Designing a minibinder for ribose 5-phosphate isomerase

Our target is ribose 5-phosphate isomerase from Clostridium: MFIKNDYEKIIEAICAIKGIREEELVKILEDKNCRYLMFFLMKKYNCLDVNRLNEDFYIKNKRIVTYGIKKAEEKLLINRDFRAMYFKTQKIIEQMK

Our starting binder is: SEEEKRLEEALDYYLDRLAVSLAGLHKLAKENPELKKEVDALLAEIDAVNKIKVATEADVEKAEKVLTKTQNFLKANGAPVADDDQ

Predicted complex (target, then binder):
Amino acid sequence: MFIKNDYEKIIEAICAIKGIREEELVKILEDKNCRYLMFFLMKKYNCLDVNRLNEDFYIKNKRIVTYGIKKAEEKLLINRDFRAMYFKTQKIIEQMK
Amino acid sequence: SEEEKRLEEALDYYLDRLAVSLAGLHKLAKENPELKKEVDALLAEIDAVNKIKVATEADVEKAEKVLTKTQNFLKANGAPVADDDQ
């Protein structure tokens, strides 16, 4: 039994929804909706960590994160499937203690 | 201005597409030492695009060319290239 921070919970929840194995984390980047949702939730839960993003995803440039958050905000307003994914992911995160 | 906003948005788009490519490049170099020199050269080009502070038309064209070069390299070596034209 171990304690996970919000950064780790967000990644795990997205992997669970998409069937992505832990050793295949970079597949989150390949699906733009997963990538955008990941960045958005990290901002929402105040756990954006540029060093961790560089280590896990090779993302060095904050512009990539900012762009993804902007795209997620737009999709939350106009895309029912993206909103459904957002709420499902949040529910999974809330079930993680 | 509107032109400056369009250039910054275009740069952001290409940076987003290049970010998808980074995992594949690192994996190819790790699994294929003979490709490491070429991968390192591409990573250096991507790094230069990532350092652009204010997008000019020349910078956006450079980012597009680096993206095309990177995607062609990934395809030639059997790595997946994320499809983002939908």

Every structure here, and every gain, loss or lack of change, comes from computation rather than measurement.

Round 1. We mutate the binder from D to S at position 16 and N to S at position 50. Predicted affinity decreases. In helix 1, D16 forms a salt bridge with target R35 and a hydrogen bond with Y36, and the neutral serine keeps neither. In helix 2, S50 gives up the hydrogen bonds to target N61. Either loss could be responsible.

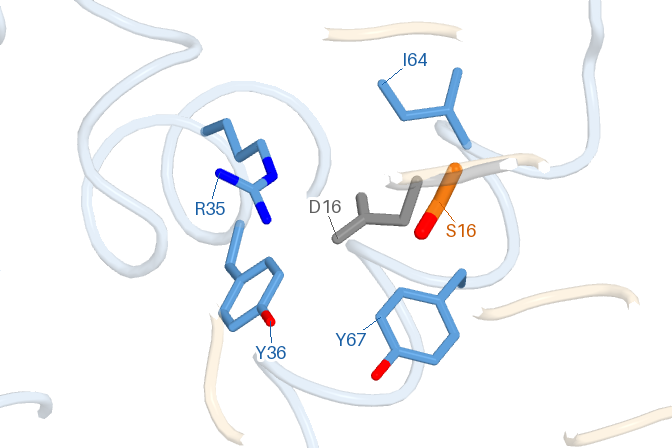
D to S at position 16 near target R35, Y36, I64 and Y67, with the old side chain gray, the new one orange and the target blue. The close-ups each come from a single predicted structure, whose polar contacts are dashed; the text counts only contacts that most of the models share.

Round 2. We try L to Q at position 15 and D to W at position 16. This is predicted to be very damaging, and no reliable complex emerges. Presumably it hurts to make the leucine against target R63 polar, to put a bulky ring where an acid meets R35, or both.

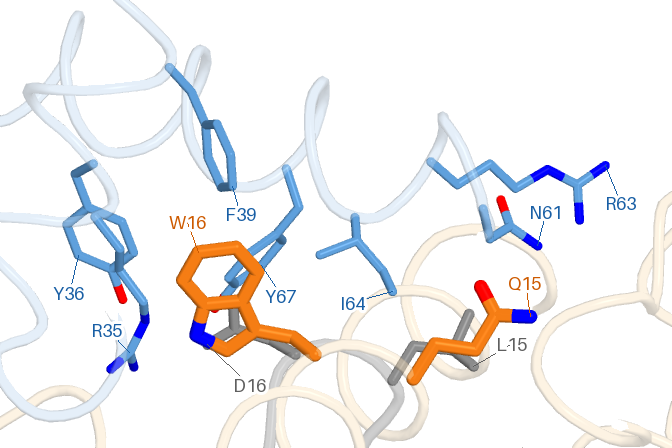
L to Q at position 15 and D to W at position 16, near target R35, Y36, R63 and Y67.

Round 3. Next come N to Y at position 50 and Q to Y at position 86. The pair is predicted to be tolerated, with essentially no change. Y50 retains a backbone hydrogen bond to target N61 and reaches I64, while the binder's tail loses its hydrogen bond to K32. Gains and losses may cancel, and we keep the parent sequence.

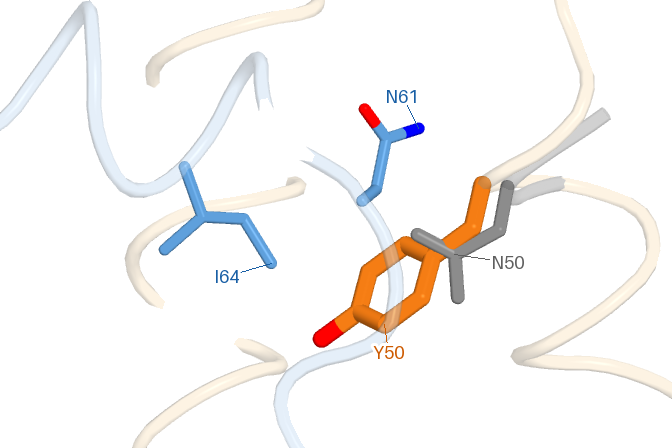
N to Y at position 50, beside target N61 and I64.

Round 4. With V to I at position 20 and A to G at position 23, predicted affinity decreases. V20 rests against target E30, and A23 against V26 and Y58, but their replacements only graze the surface. Glycine removes a methyl group and tends to destabilize helices, which may contribute.

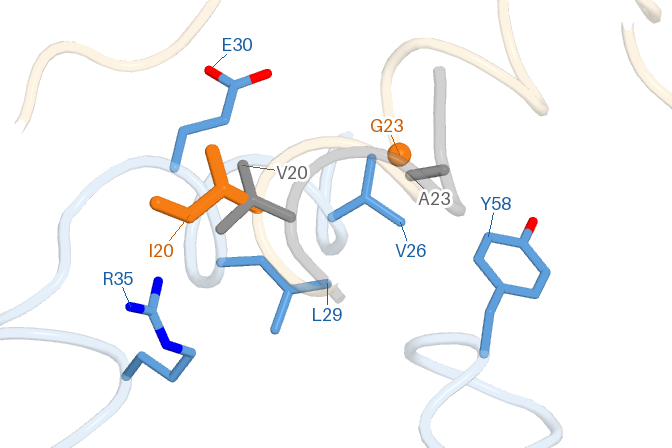
V to I at position 20 and A to G at position 23, near target V26, E30 and Y58.

Round 5. We combine E to K at position 8, D to N at position 12 and L to V at position 15. Predicted affinity decreases sharply, leaving no credible binding pose. All three original residues contact target R63. Removing the acids and bringing a positive charge toward that arginine is a plausible cause.

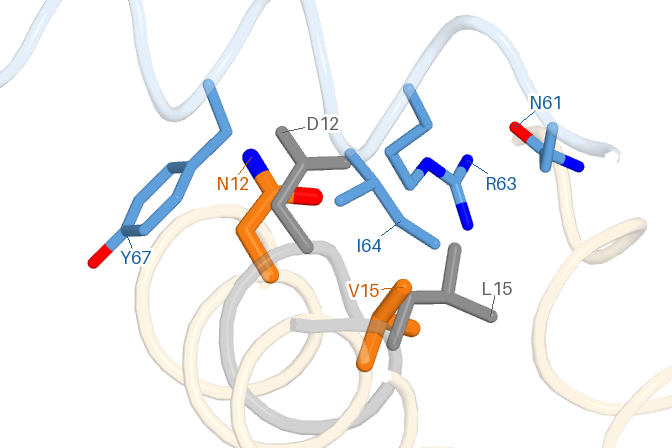
D to N at position 12 and L to V at position 15, near target R63 and Y67.

Round 6. Now we take E to N at position 8 and L to F at position 11. The combination is predicted to be advantageous. N8 hydrogen bonds to target R63, so the former salt bridge appears dispensable, and F11 offers that arginine an aromatic face. Binder I52 also gains a backbone hydrogen bond to R63, and E9 pairs with target K70. Both mutations enter the parent sequence.

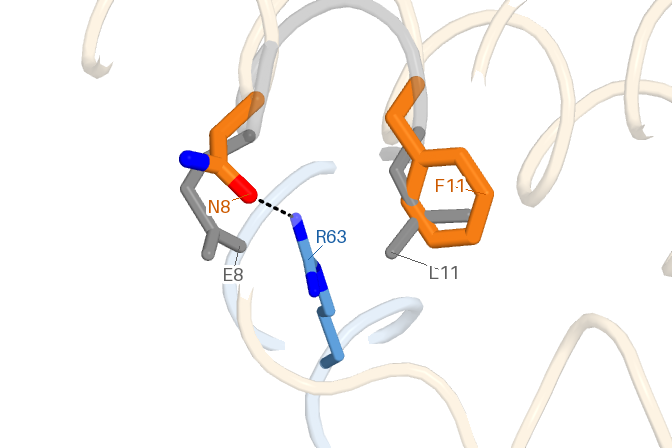
E to N at position 8 and L to F at position 11, around target R63.

Round 7. We test E to Y at position 9, V to I at position 20 and A to E at position 23. These are predicted to be severely damaging, and the binder's placement becomes uncertain. Tyrosine cannot reproduce the salt bridge to target K70, and glutamate brings charge to the greasy patch at V26 and Y58. We cannot separate these likely costs.

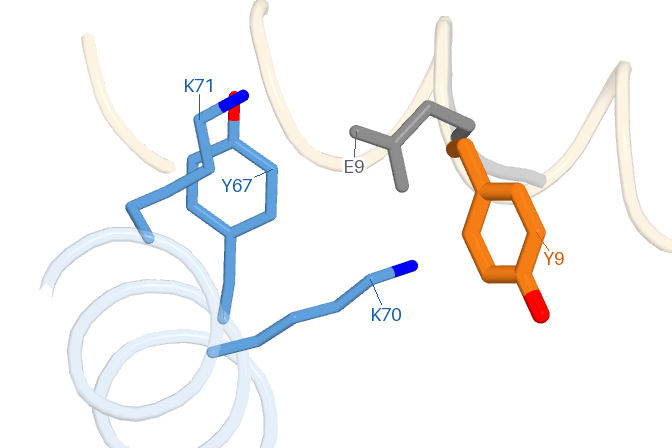
E to Y at position 9, overlaid on the parent's pose near target Y67, K70 and K71.

Round 8. Here we have D to P at position 12 and D to L at position 85. Predicted affinity decreases steeply, with no dependable model of the complex. The parent's aspartates pair with target R63 and K32, respectively. Both charges disappear, and proline probably distorts helix 1 as well.

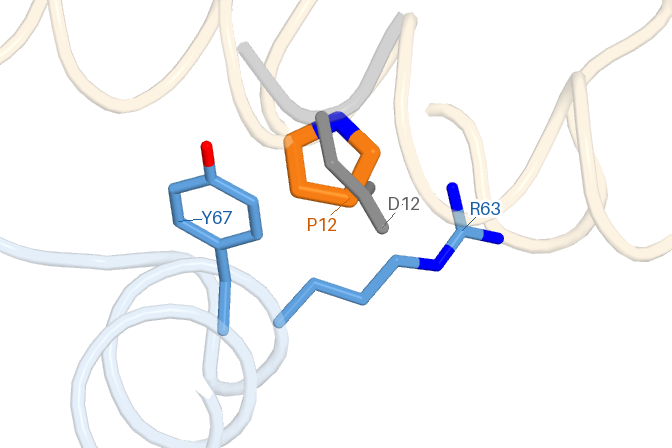
D to P at position 12, beside target R63 and Y67.

Round 9. The mutations are A to M at position 23, N to Y at position 50 and V to N at position 54. Together they are predicted to be damaging. M23 extends its packing to target L29, Y50 trades a hydrogen bond to N61 for contact with I64, and loop residue 54 loses its faint touch on R63. The contacts single out no clear cause.

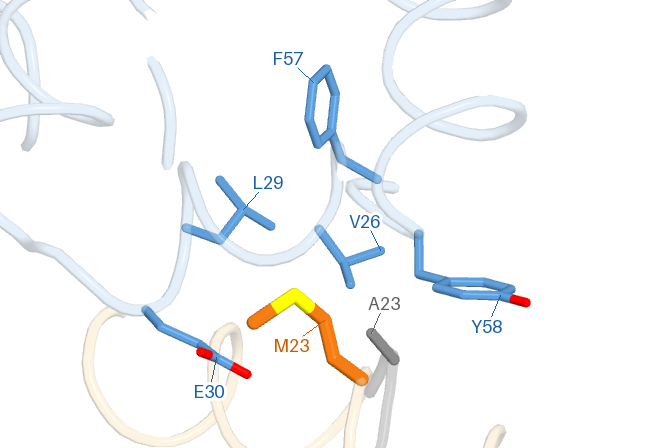
A to M at position 23, near target V26, L29, F57 and Y58.

Round 10. We change E to D at position 9 and D to T at position 83, and predicted affinity decreases. D9 keeps the charge but seems too short to hold the salt bridge with target K70. In the tail, T83 loses only a marginal contact with target E30.

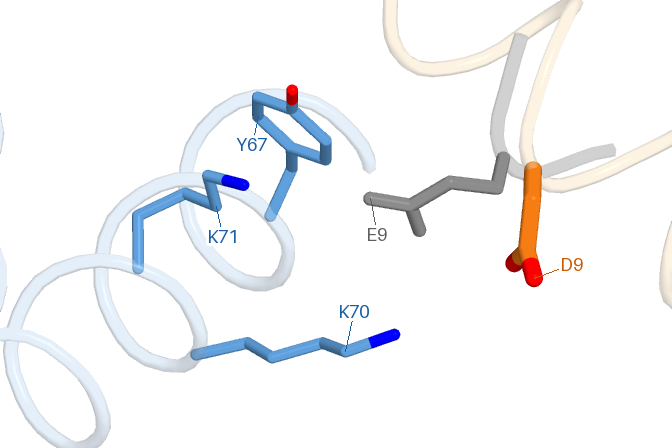
E to D at position 9, near target Y67, K70 and K71.

Round 11. We introduce L to F at position 22, H to W at position 26 and Q to E at position 86. The set is predicted to be strongly damaging. F22 still lies against target Y58, but W26 hardly reaches it, and binder A23 loses it too. Although E86 gains a backbone hydrogen bond to target K32, contacts around N61 and R63 rearrange. Perhaps tryptophan is too bulky here.

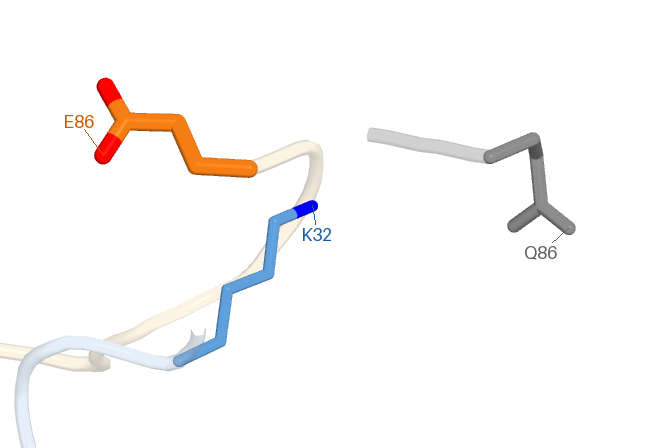
Q to E at position 86 near target K32, with the old binder overlaid on the new pose.

Round 12. We make L to F at position 22, A to M at position 23 and P to A at position 80. Predicted affinity increases greatly. F22 stays against target Y58, while M23 spreads beyond alanine's V26 and Y58 contacts to L25, L29 and F57. A long, flexible, nonpolar chain seems well suited to this patch. A80 only brushes target E30, but nearby binder D83 gains a backbone hydrogen bond to it. F22 and M23 have each appeared in a losing set, so context matters. All three join the parent sequence.

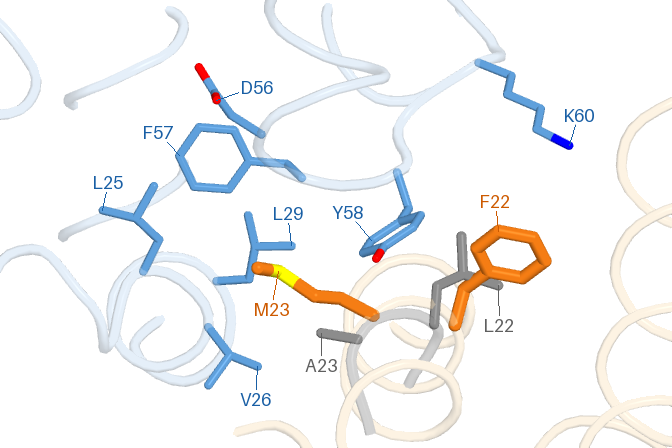
L to F at position 22 and A to M at position 23, near target L25, V26, L29, F57 and Y58.

Round 13. With D to Y at position 12 and M to E at position 23, predicted affinity decreases drastically, and no convincing pose remains. We remove an acid from target R63 and put one into the hydrophobic patch. This echoes rounds 5 and 8 for position 12, and round 7 for position 23.

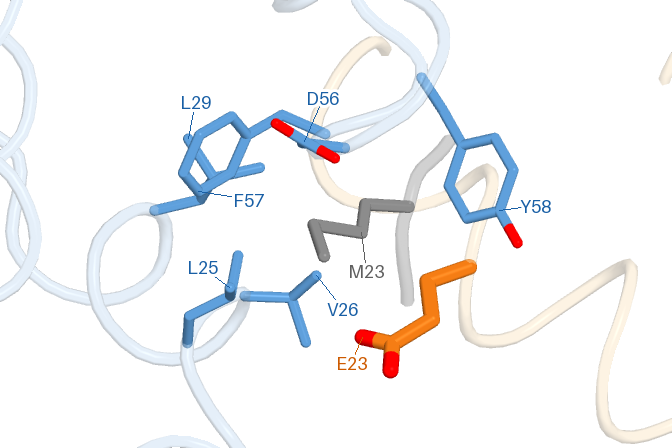
M to E at position 23, near target L25, V26, L29, F57 and Y58.

Round 14. Consider N to D at position 8, F to W at position 11 and D to E at position 16. They are predicted to be damaging. D8 forms a salt bridge with target R63, W11 still leans on it, and E16 preserves the bonds to R35 and Y36. However, binder N50 and K53 lose backbone hydrogen bonds to target N61 and R63, so the larger side chains may disturb the fit.

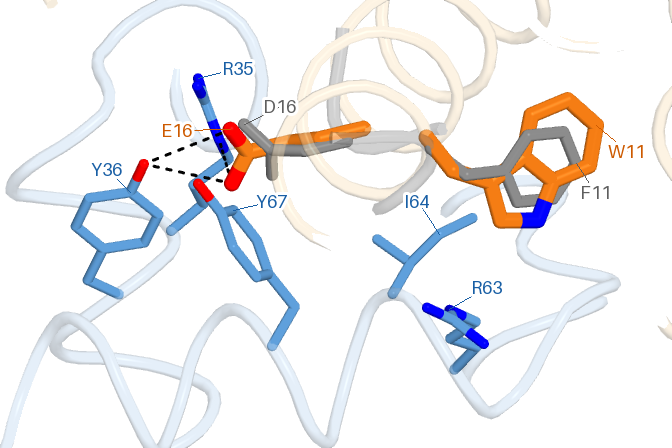
F to W at position 11 and D to E at position 16, near target R35, Y36 and R63.

Round 15. We turn to D to E at position 47 and V to N at position 54. These are predicted to be advantageous. E47 in helix 2, like the aspartate before it, only skims target K60, and N54 gains a light touch on R63. Such small differences do not explain the gain. The parent sequence takes both.

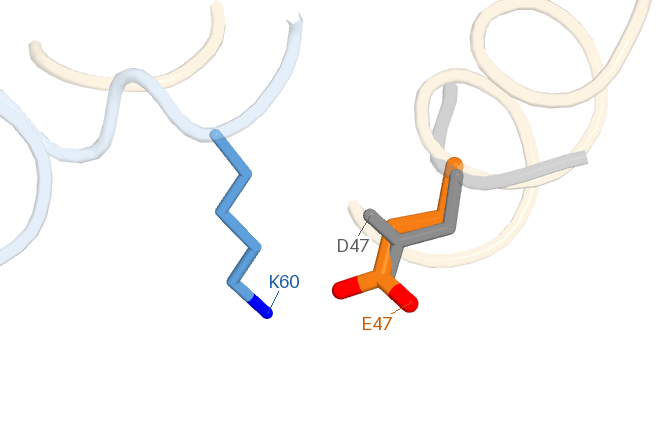
D to E at position 47, beside target K60.

Round 16. We apply R to I at position 17, V to I at position 20 and D to Y at position 84. Predicted affinity decreases substantially. I17 removes a like charge near target R35, and Y84 settles against K32. But I20 loses valine's packing on target L29 and E30, while binder M23, K27 and D83 lose contacts with L25, V26 and E30. Every set containing I20 has fared worse, suggesting a poor fit, though it never appears alone.

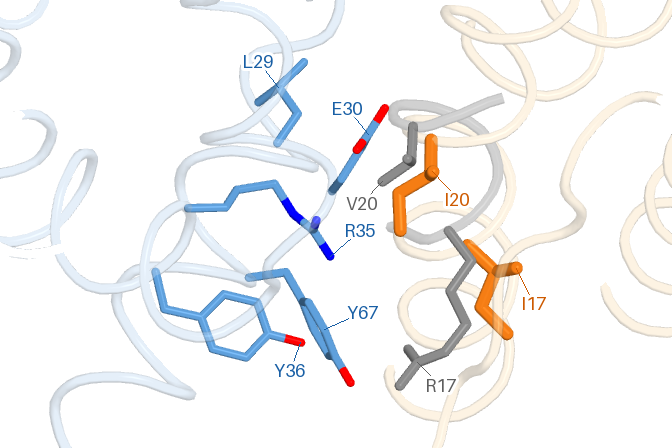
R to I at position 17 and V to I at position 20, near target L29, E30 and R35.

The best design is therefore the parent sequence from round 15, carrying the mutations of rounds 6, 12 and 15. Its modelled interface is confident, and its predicted affinity is far above the starting binder's.

Its sequence is: SEEEKRLNEAFDYYLDRLAVSFMGLHKLAKENPELKKEVDALLAEIEAVNKIKNATEADVEKAEKVLTKTQNFLKANGAAVADDDQ

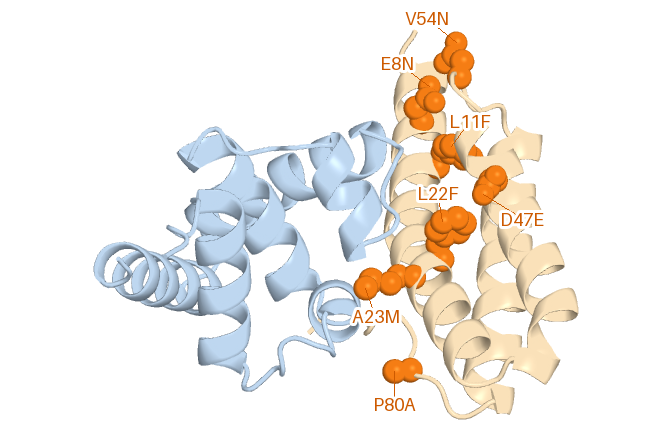
The final complex, with the target pale blue, the binder pale orange and the mutated side chains as orange spheres.

So what does this target want? The predictions favor a binder whose first helix carries most of the interface, though mutations always come in groups here, so individual preferences remain inferences. Around target R63, they favor a neutral hydrogen-bonding residue at binder position 8, phenylalanine at 11, aspartate at 12 and leucine at 15. Aspartate at 16 serves target R35 and Y36, and position 9 seems to prefer an acid long enough to reach K70.

Further along, they favor nonpolar packing, with valine at 20, phenylalanine at 22 and methionine at 23 covering the target patch of L25, V26, L29, F57 and Y58, and histidine at 26 alongside. Binder N50 and the following loop add hydrogen bonds to target N61 and R63. The predictions argue against losing the acids at 12 and 16, placing charge or glycine at 23, putting proline in the binding helix, or adding bulk at 16, 20 and 26.